The binder covers a largely helical surface of NfuA, an Fe/S-biogenesis protein from the Terrabacteria group. Two stretches of the target chain make up most of this surface, mixing hydrophobic side chains with charged ones, and the second stretch is notably acidic.

The target sequence is: MNNDIELRIKAIIDKVRPFLISDGGNLEFVKYEDNIVYVKLTGACQDCPMLDVTLKDGIEELIINEIPEVKEVKNID

The starting binder is an antibody Fv: VH: QVQLQQSGAELVRPGTSVKMSCKAAGYKFTSKYMGWIKQRPGHGLEWIGDIDRTDGSTNYNEKFKVKATLTADTSSVTAYMQLSSLTSEDSAIYYCTRRSIFKLFYWGQGTLVTVSA VL: DIVMTQSPSSLAMSVGQKVTLSCKSSQSDDDDDEGDHYLAWYQQKPGQSPKMLVYFGDLTASGVPDRFIGSGSGTDFTLTISSVQAEDLADYFCQQAGKGPWTFGAGTKLELK

Predicted complex (target, then binder):
Amino acid sequence: MNNDIELRIKAIIDKVRPFLISDGGNLEFVKYEDNIVYVKLTGACQDCPMLDVTLKDGIEELIINEIPEVKEVKNID
Amino acid sequence: QVQLQQSGAELVRPGTSVKMSCKAAGYKFTSKYMGWIKQRPGHGLEWIGDIDRTDGSTNYNEKFKVKATLTADTSSVTAYMQLSSLTSEDSAIYYCTRRSIFKLFYWGQGTLVTVSA
Amino acid sequence: DIVMTQSPSSLAMSVGQKVTLSCKSSQSDDDDDEGDHYLAWYQQKPGQSPKMLVYFGDLTASGVPDRFIGSGSGTDFTLTISSVQAEDLADYFCQQAGKGPWTFGAGTKLELK
């Protein structure tokens, strides 16, 4: 059931959020659908190359390693 | 998953150098930092340093700054470590690591280096 | 450098007993009131690389049995094994990643009586 996966995703996001806040950003959970986690990264510029690094190298990798059912993490503007 | 595959064991003489490699294999390797950790029996684990794969910049534990040289191919998923002026103190297992931006370490299988006269 | 002090250095236990391992850092690496910690616990069996058990001080890594429980804040951290199993015989290390250079405790060796 997606509810317990969603709670686990939120727990991971809560643990990493302070790291992002210290760098001038923030991370919000939006939804989990079709094995895709949707988040909102704030404080990062939309055209910034570091957005993909933060999303893919940091957040997506951590979530997939902890919750293998997750296919992908996407940012919503 | 991303697997870190390290080069094979080395048997080398004192006073020589050895260079080992660490290749990331697997889907979507995106980690920016690759690093190295030394383990000797009875001496625990010691972080040697890491290298930013994108620009080649390095950050060394001061203890290893002269002993170790970290390099990487800027276009590849391969990192290298060279150990110079080998002594018996350099006999150890050397782990390649990758580090997420959240400072979580993921480990290779290790490369055994034996320095023997 | 942040010094990580583990205790005990070794411990002999019977299957089913509760084990508590201590890790103390020489300074806090956390600058907020949330108690967030860049501290990990590793298990290492002979001939194997370290395996992460706990990260961020208290989150259990994927595939790690529920009997492994990380806790602590500030400079004092613990790893609890609620009911030791035979396969838990290993060396256990803590590691801080809050401030470079990244440093490890000297380890605790867990043995069967």

Numbering runs sequentially along each chain. Binder residues carry the prefix VH or VL, and unprefixed residues belong to the target. Every structure and binding outcome here is a computational prediction, not a measurement. Each trial changes the best design so far, called the reference, and is compared with it. The first reference is the starting Fv, which the model cannot place reliably on the target.

In trial 1, VH S31W/S100M with VL F56M/S62K yields a binder predicted to grip the target less firmly than the reference. Three small serines grow and an aromatic ring gives way to a flexible chain, but no dependable binding mode emerges, so there are no contacts to explain the decline.

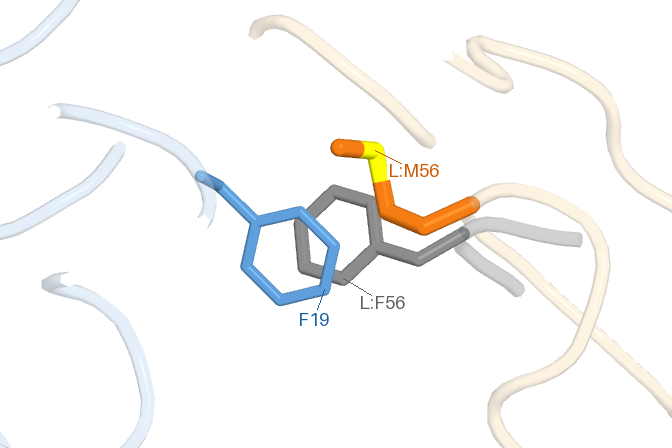
VL F56M near target F19, with the old binder laid onto the new pose, the old side chain gray, the new one orange and the target blue. These views use one predicted model apiece and draw its polar contacts as dashes; a bond that most other predictions lack is treated as absent in the text.

Under trial 2's VH L104Y/Y106F and VL D32N/F56W, predicted binding is worse. Both VH 104 and VL 56 receive bulkier aromatic side chains, yet the binder's position stays uncertain and no single change can be blamed.

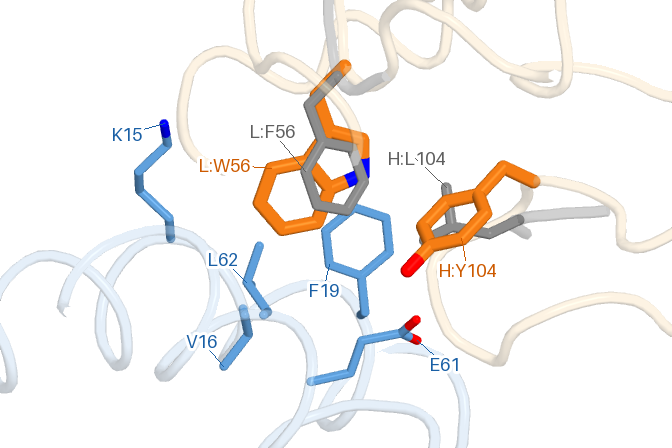
VL F56W and VH L104Y with target K15, V16, F19, E61 and L62, the old binder laid onto the new pose.

For trial 3, the model estimates that VL D36E/L59I leaves binding about the same. Contacts can now be made out: VL E36 lies against P18 and VL I59 against K15. Both changes conserve the side chain's chemistry, which may be why they bring no clear advantage. Neither is kept.

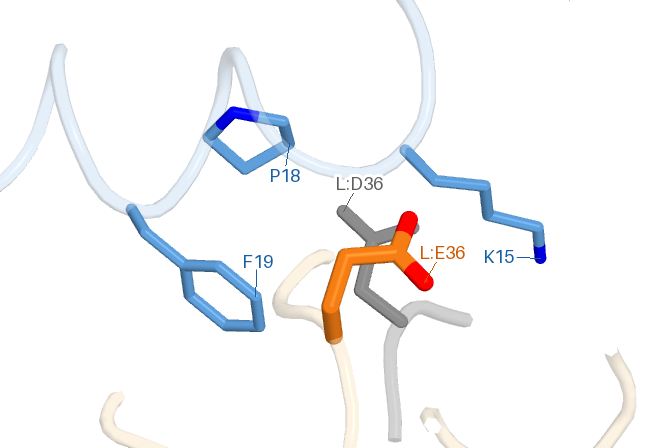
VL D36E beside target K15, P18 and F19.

Given VH S31Y with VL F56W in trial 4, the model expects diminished binding. The added aromatic surface again fails to settle the binder on a site, leaving the cause unclear. The starting Fv remains the reference.

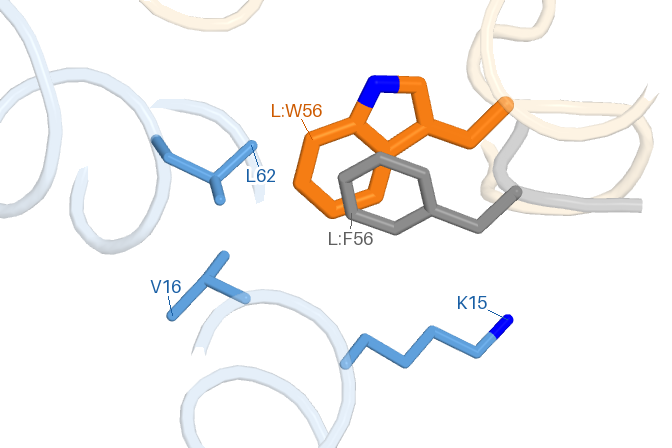
VL F56W beside target K15, V16 and L62.

In trial 5, VL D36T/S62R yields a binder predicted to grip more firmly, and it now has a defined position. VL T36, in CDR-L1, hydrogen-bonds to the backbone of K15. VL R62, in CDR-L2, rests against E66 and P68 and hydrogen-bonds to E66 through its own backbone. Removing a negative charge and adding a positive one may suit this acidic target, though the two effects cannot be separated. The pair is carried forward in a new reference.

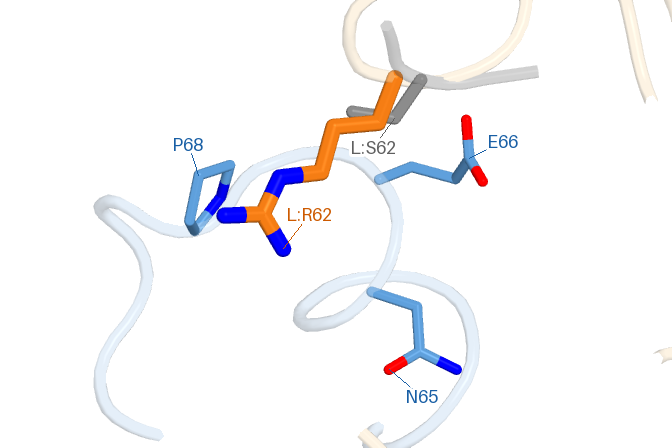
VL S62R beside target N65, E66 and P68.

Under VL L59S, in trial 6, modelled binding is far worse. VL L59 lies across A11, I12 and K15, whereas with serine the binder loses its defined position. Since this is the only change, the likely lesson is that this patch of helix needs a nonpolar cover that serine is too short and polar to supply.

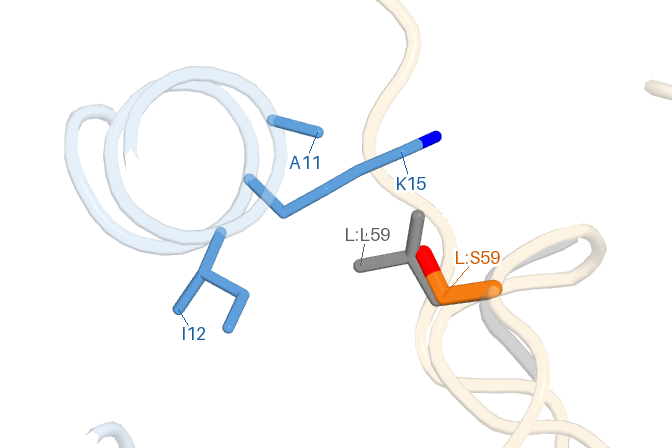
VL L59S with target A11, I12 and K15, the variant laid onto the earlier design's pose.

For trial 7, the model estimates that VH F29W/F102Q greatly diminishes binding, and it can no longer place the binder with confidence. In the reference, VH F29 makes no lasting contact, while VH F102 in CDR-H3 nestles among V16, F19, G58, I59 and L62, bridging both helical stretches. A polar amide in that hydrophobic spot is the likelier culprit, although the tryptophan could also disturb CDR-H1.

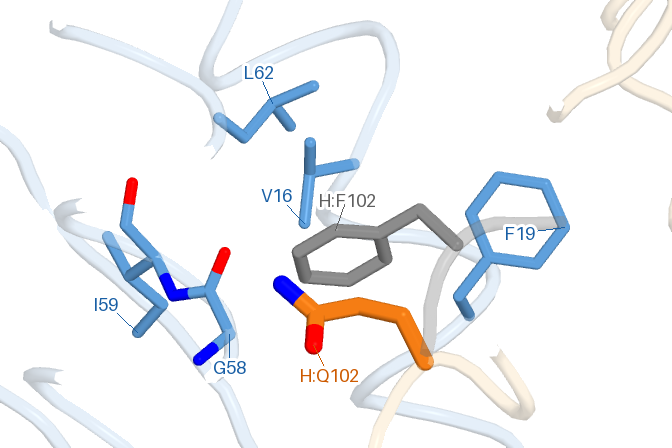
VH F102Q among target V16, F19, G58, I59 and L62.

Given VH F102Y with VL Y55R/F56Y/R62N in trial 8, the model expects much weaker binding, again without a reliable position. Hydroxyls are added to two rings in largely nonpolar surroundings: VH F102, and VL F56, which touches K15, V16 and L62. Burying a hydroxyl without a partner is costly. However, VL Y55 and VL R62, both hydrogen-bonded to E66, are also replaced, so the loss may have several sources.

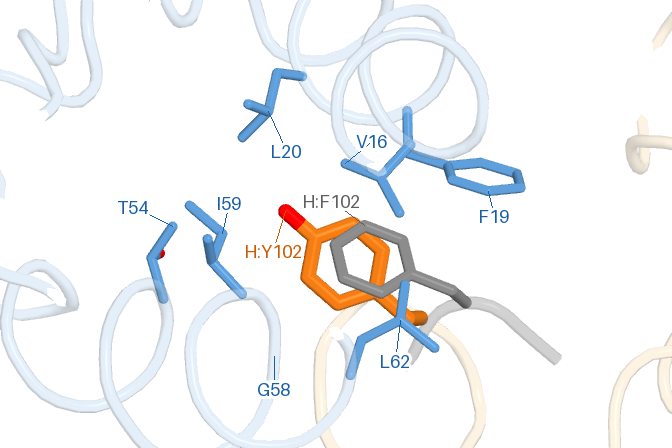
VH F102Y among target V16, F19, L20, T54, G58, I59 and L62.

In trial 9, VH L104V yields a binder predicted to grip far more firmly. Valine sits against L62 just as leucine does, and the differences appear elsewhere. VH S31 gains a hydrogen bond to E61, VH R98 gains one to N65, and VH I101 meets D57, while VL Y55 gives up its bond to E66. The shorter side chain plausibly lets the VH loops settle closer to the helix. This design becomes the reference.

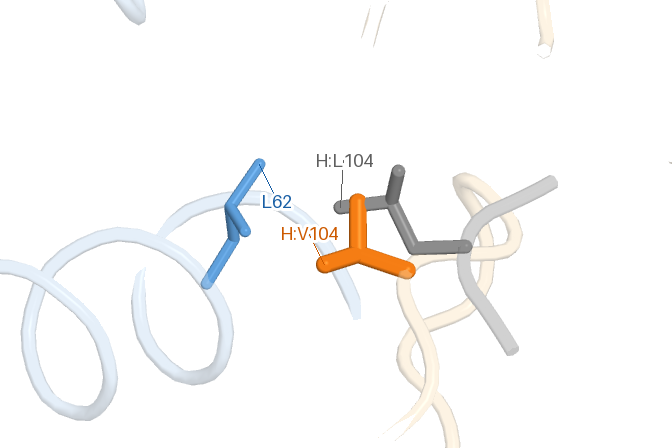
VH L104V beside target L62.

Under VL D32N, in trial 10, predicted binding is essentially unaffected. Neither the aspartate nor the asparagine touches the target consistently, so this charge seems to matter little. The reference stands.

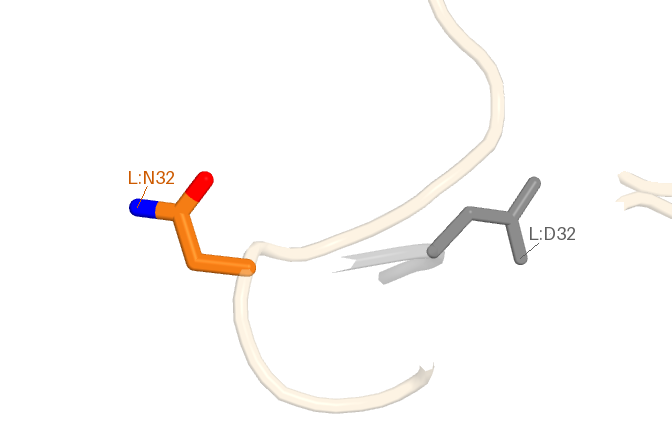
VL D32N, with the old binder laid onto the new pose and no target residue close enough to draw.

For trial 11, the model estimates that VH K32S/I101R with VL Y38L/R62S hardly changes binding. VH I101 packs against V53, D57 and G58; the arginine instead forms a salt bridge with D23 and a hydrogen bond to T54. Meanwhile the glancing contacts of VH K32 disappear, as do the bonds from VH S31 to E61 and VH R98 to N65. VL L38 still touches F19, and VL S62 lets go of P68 but keeps the backbone bond to E66. Gains and losses may cancel, and the reference is unchanged.

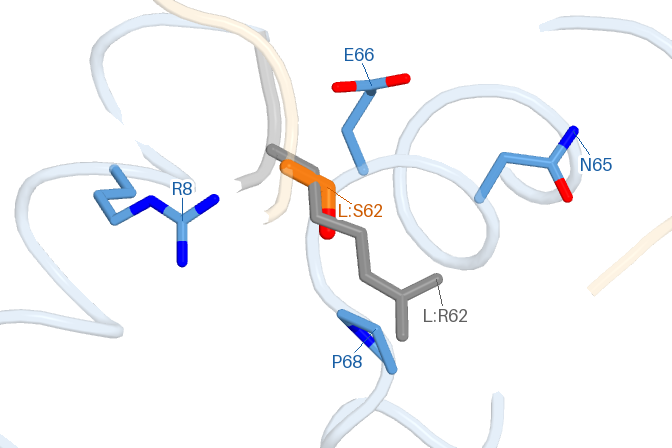
VL R62S with target R8, N65, E66 and P68.

Given VH R99Y/V104F in trial 12, the model expects sharply diminished binding, and the binder's placement becomes uncertain. VH R99 only grazes E61, while VH V104 sits directly on L62. Crowding by the phenylalanine would fit both valine's advantage over leucine and the result with tyrosine in trial 2, though VH R99Y may contribute.

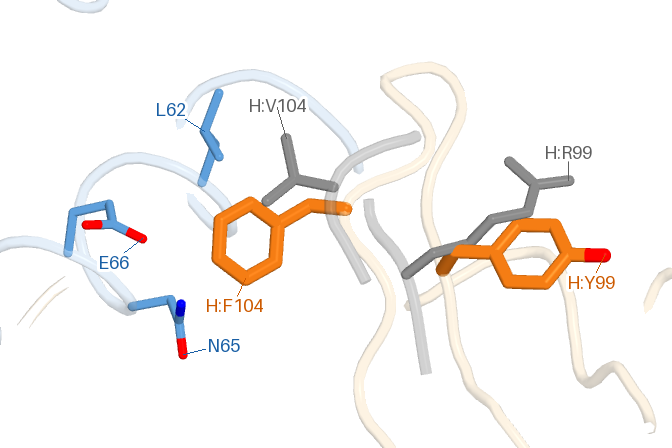
VH R99Y/V104F near target L62, N65 and E66.

In trial 13, VH F29I with VL G35I yields a binder predicted to grip less firmly. Neither position holds a steady contact before or after, but CDR-L1 engages differently. VL T36 loses its hydrogen bond to K15 and its packing against K15 and F19, while VL H37 and the backbone of VL F56 bond to K15 instead. Glycine allows backbone shapes that isoleucine resists, so a reshaped loop is a reasonable explanation.

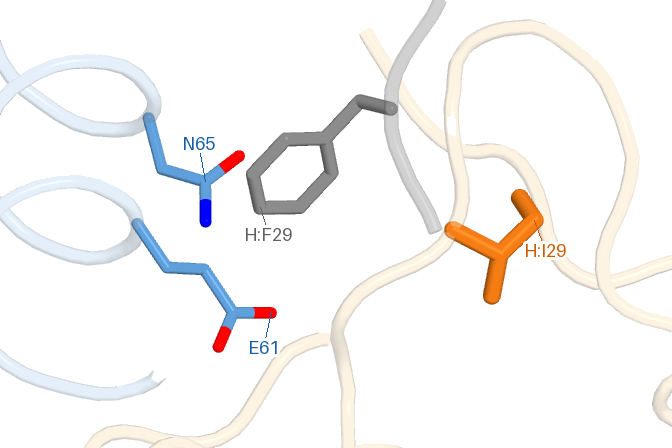
VH F29I with target E61 and N65.

Under trial 14's VH K32G/R99L/F102L and VL E34I, computed binding is far worse. VH L102 still reaches V16, F19 and G58 but trades I59 for L62, and VL I34 keeps the contact with P18. The faint contacts of VH K32 and VH R99 vanish. So do the bonds from VH R98 to N65 and VH Y106 to E66, along with the contact of VH I101 with D57. VL Y55 picks up L62 and a bond to E66, apparently too little to offset a loosened CDR-H3.

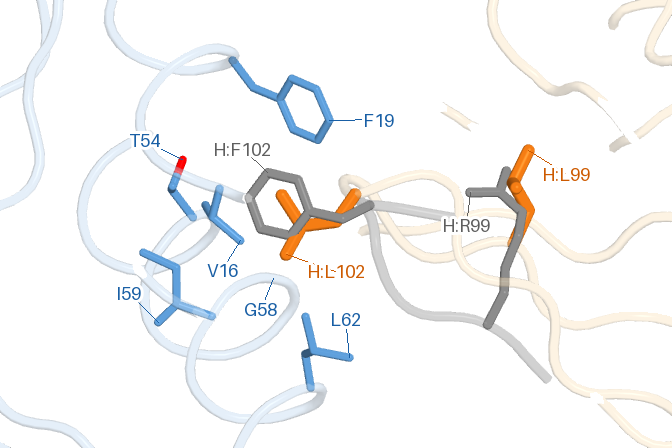
VH R99L/F102L with target V16, F19, T54, G58, I59 and L62.

For trial 15, the model estimates that VH S100T makes no real difference to binding. Serine brushes D57, G58 and E61, while threonine, with its extra methyl, rests against E61 and L62. Closer packing thus need not bring a predicted gain, and the change is not kept.

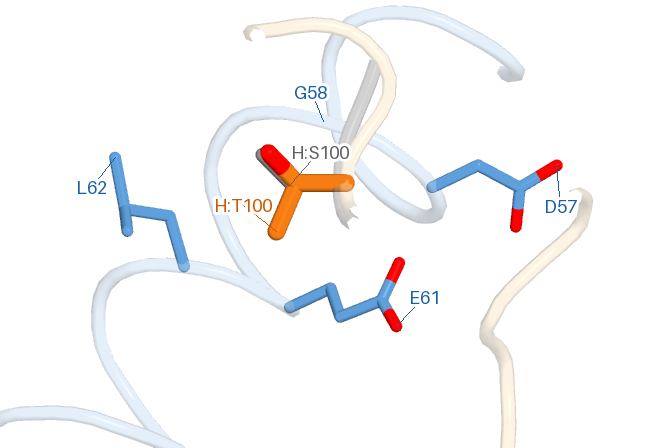
VH S100T beside target D57, G58, E61 and L62.

Given VH K28R with VL D31F/Y38L/R62S in trial 16, the model expects improved binding. Two positions without steady contacts join the interface: VH R28 hydrogen-bonds to the backbone of K71, and VL F31 covers P18, F19 and S22. VH F102 also reaches L20 and the backbone of VL G35 bonds to K15, though VH I101 leaves D57. VL L38 and VL S62 preserve the contacts with F19 and E66, as in trial 11. That points toward VH K28R and VL D31F as sources of the gain, without isolating either. All four changes are kept.

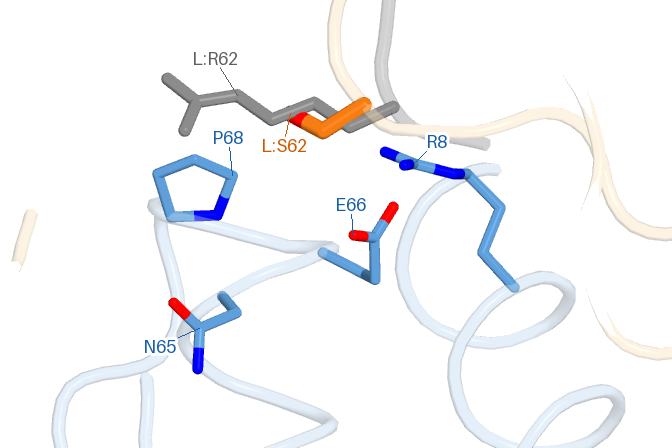
VL R62S near target R8, N65, E66 and P68.

The design from trial 16 is the best overall, with a confidently modelled interface and far better predicted binding than the start. It carries VH K28R/L104V and VL D31F/D36T/Y38L, with VL 62 back at its original serine.

Its sequence is: VH: QVQLQQSGAELVRPGTSVKMSCKAAGYRFTSKYMGWIKQRPGHGLEWIGDIDRTDGSTNYNEKFKVKATLTADTSSVTAYMQLSSLTSEDSAIYYCTRRSIFKVFYWGQGTLVTVSA VL: DIVMTQSPSSLAMSVGQKVTLSCKSSQSDDFDDEGTHLLAWYQQKPGQSPKMLVYFGDLTASGVPDRFIGSGSGTDFTLTISSVQAEDLADYFCQQAGKGPWTFGAGTKLELK

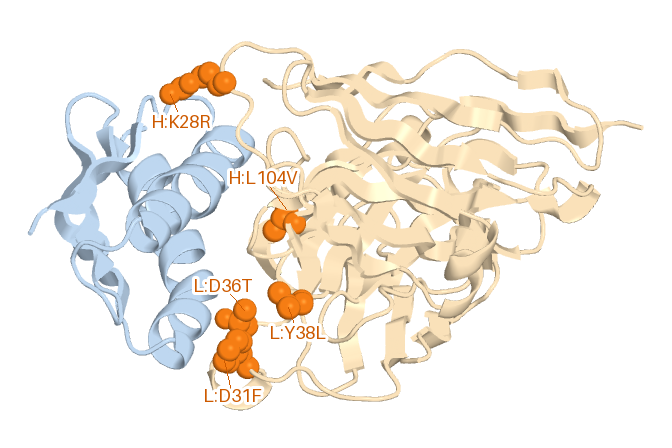
The whole final complex, with the target pale blue, the binder pale orange and the side chains that differ from the start as orange spheres.

Against this target, the predictions favor a hydrophobic center with carefully sized side chains. The clearest evidence, from single changes, supports a compact valine at VH 104 against L62 and an aliphatic residue such as leucine at VL 59 over A11, I12 and K15. Combined changes support phenylalanine at VH 102, between the helical stretches, and at VL 56, against K15, V16 and L62. An aromatic at VL 31 extends the cover to P18 and F19.

Around that center, the favored design supplies polar partners. The hydroxyl of VH S31 and the positive charge of VH R98 engage E61, with VH R98 also reaching N65. VH Y106 and the backbone of VL 62 bond to E66, and VH R28 to the backbone of K71. A small, neutral VL T36 and an acidic VL D58 hold K15.

The predictions argue against serine at VL 59 and, less certainly because other changes come along, against aromatic bulk at VH 104, replacing the phenylalanine at VH 102 or VL 56, and a branched residue in place of VL G35. They favor changes that add contact while leaving the surrounding loops free to keep their hydrogen bonds.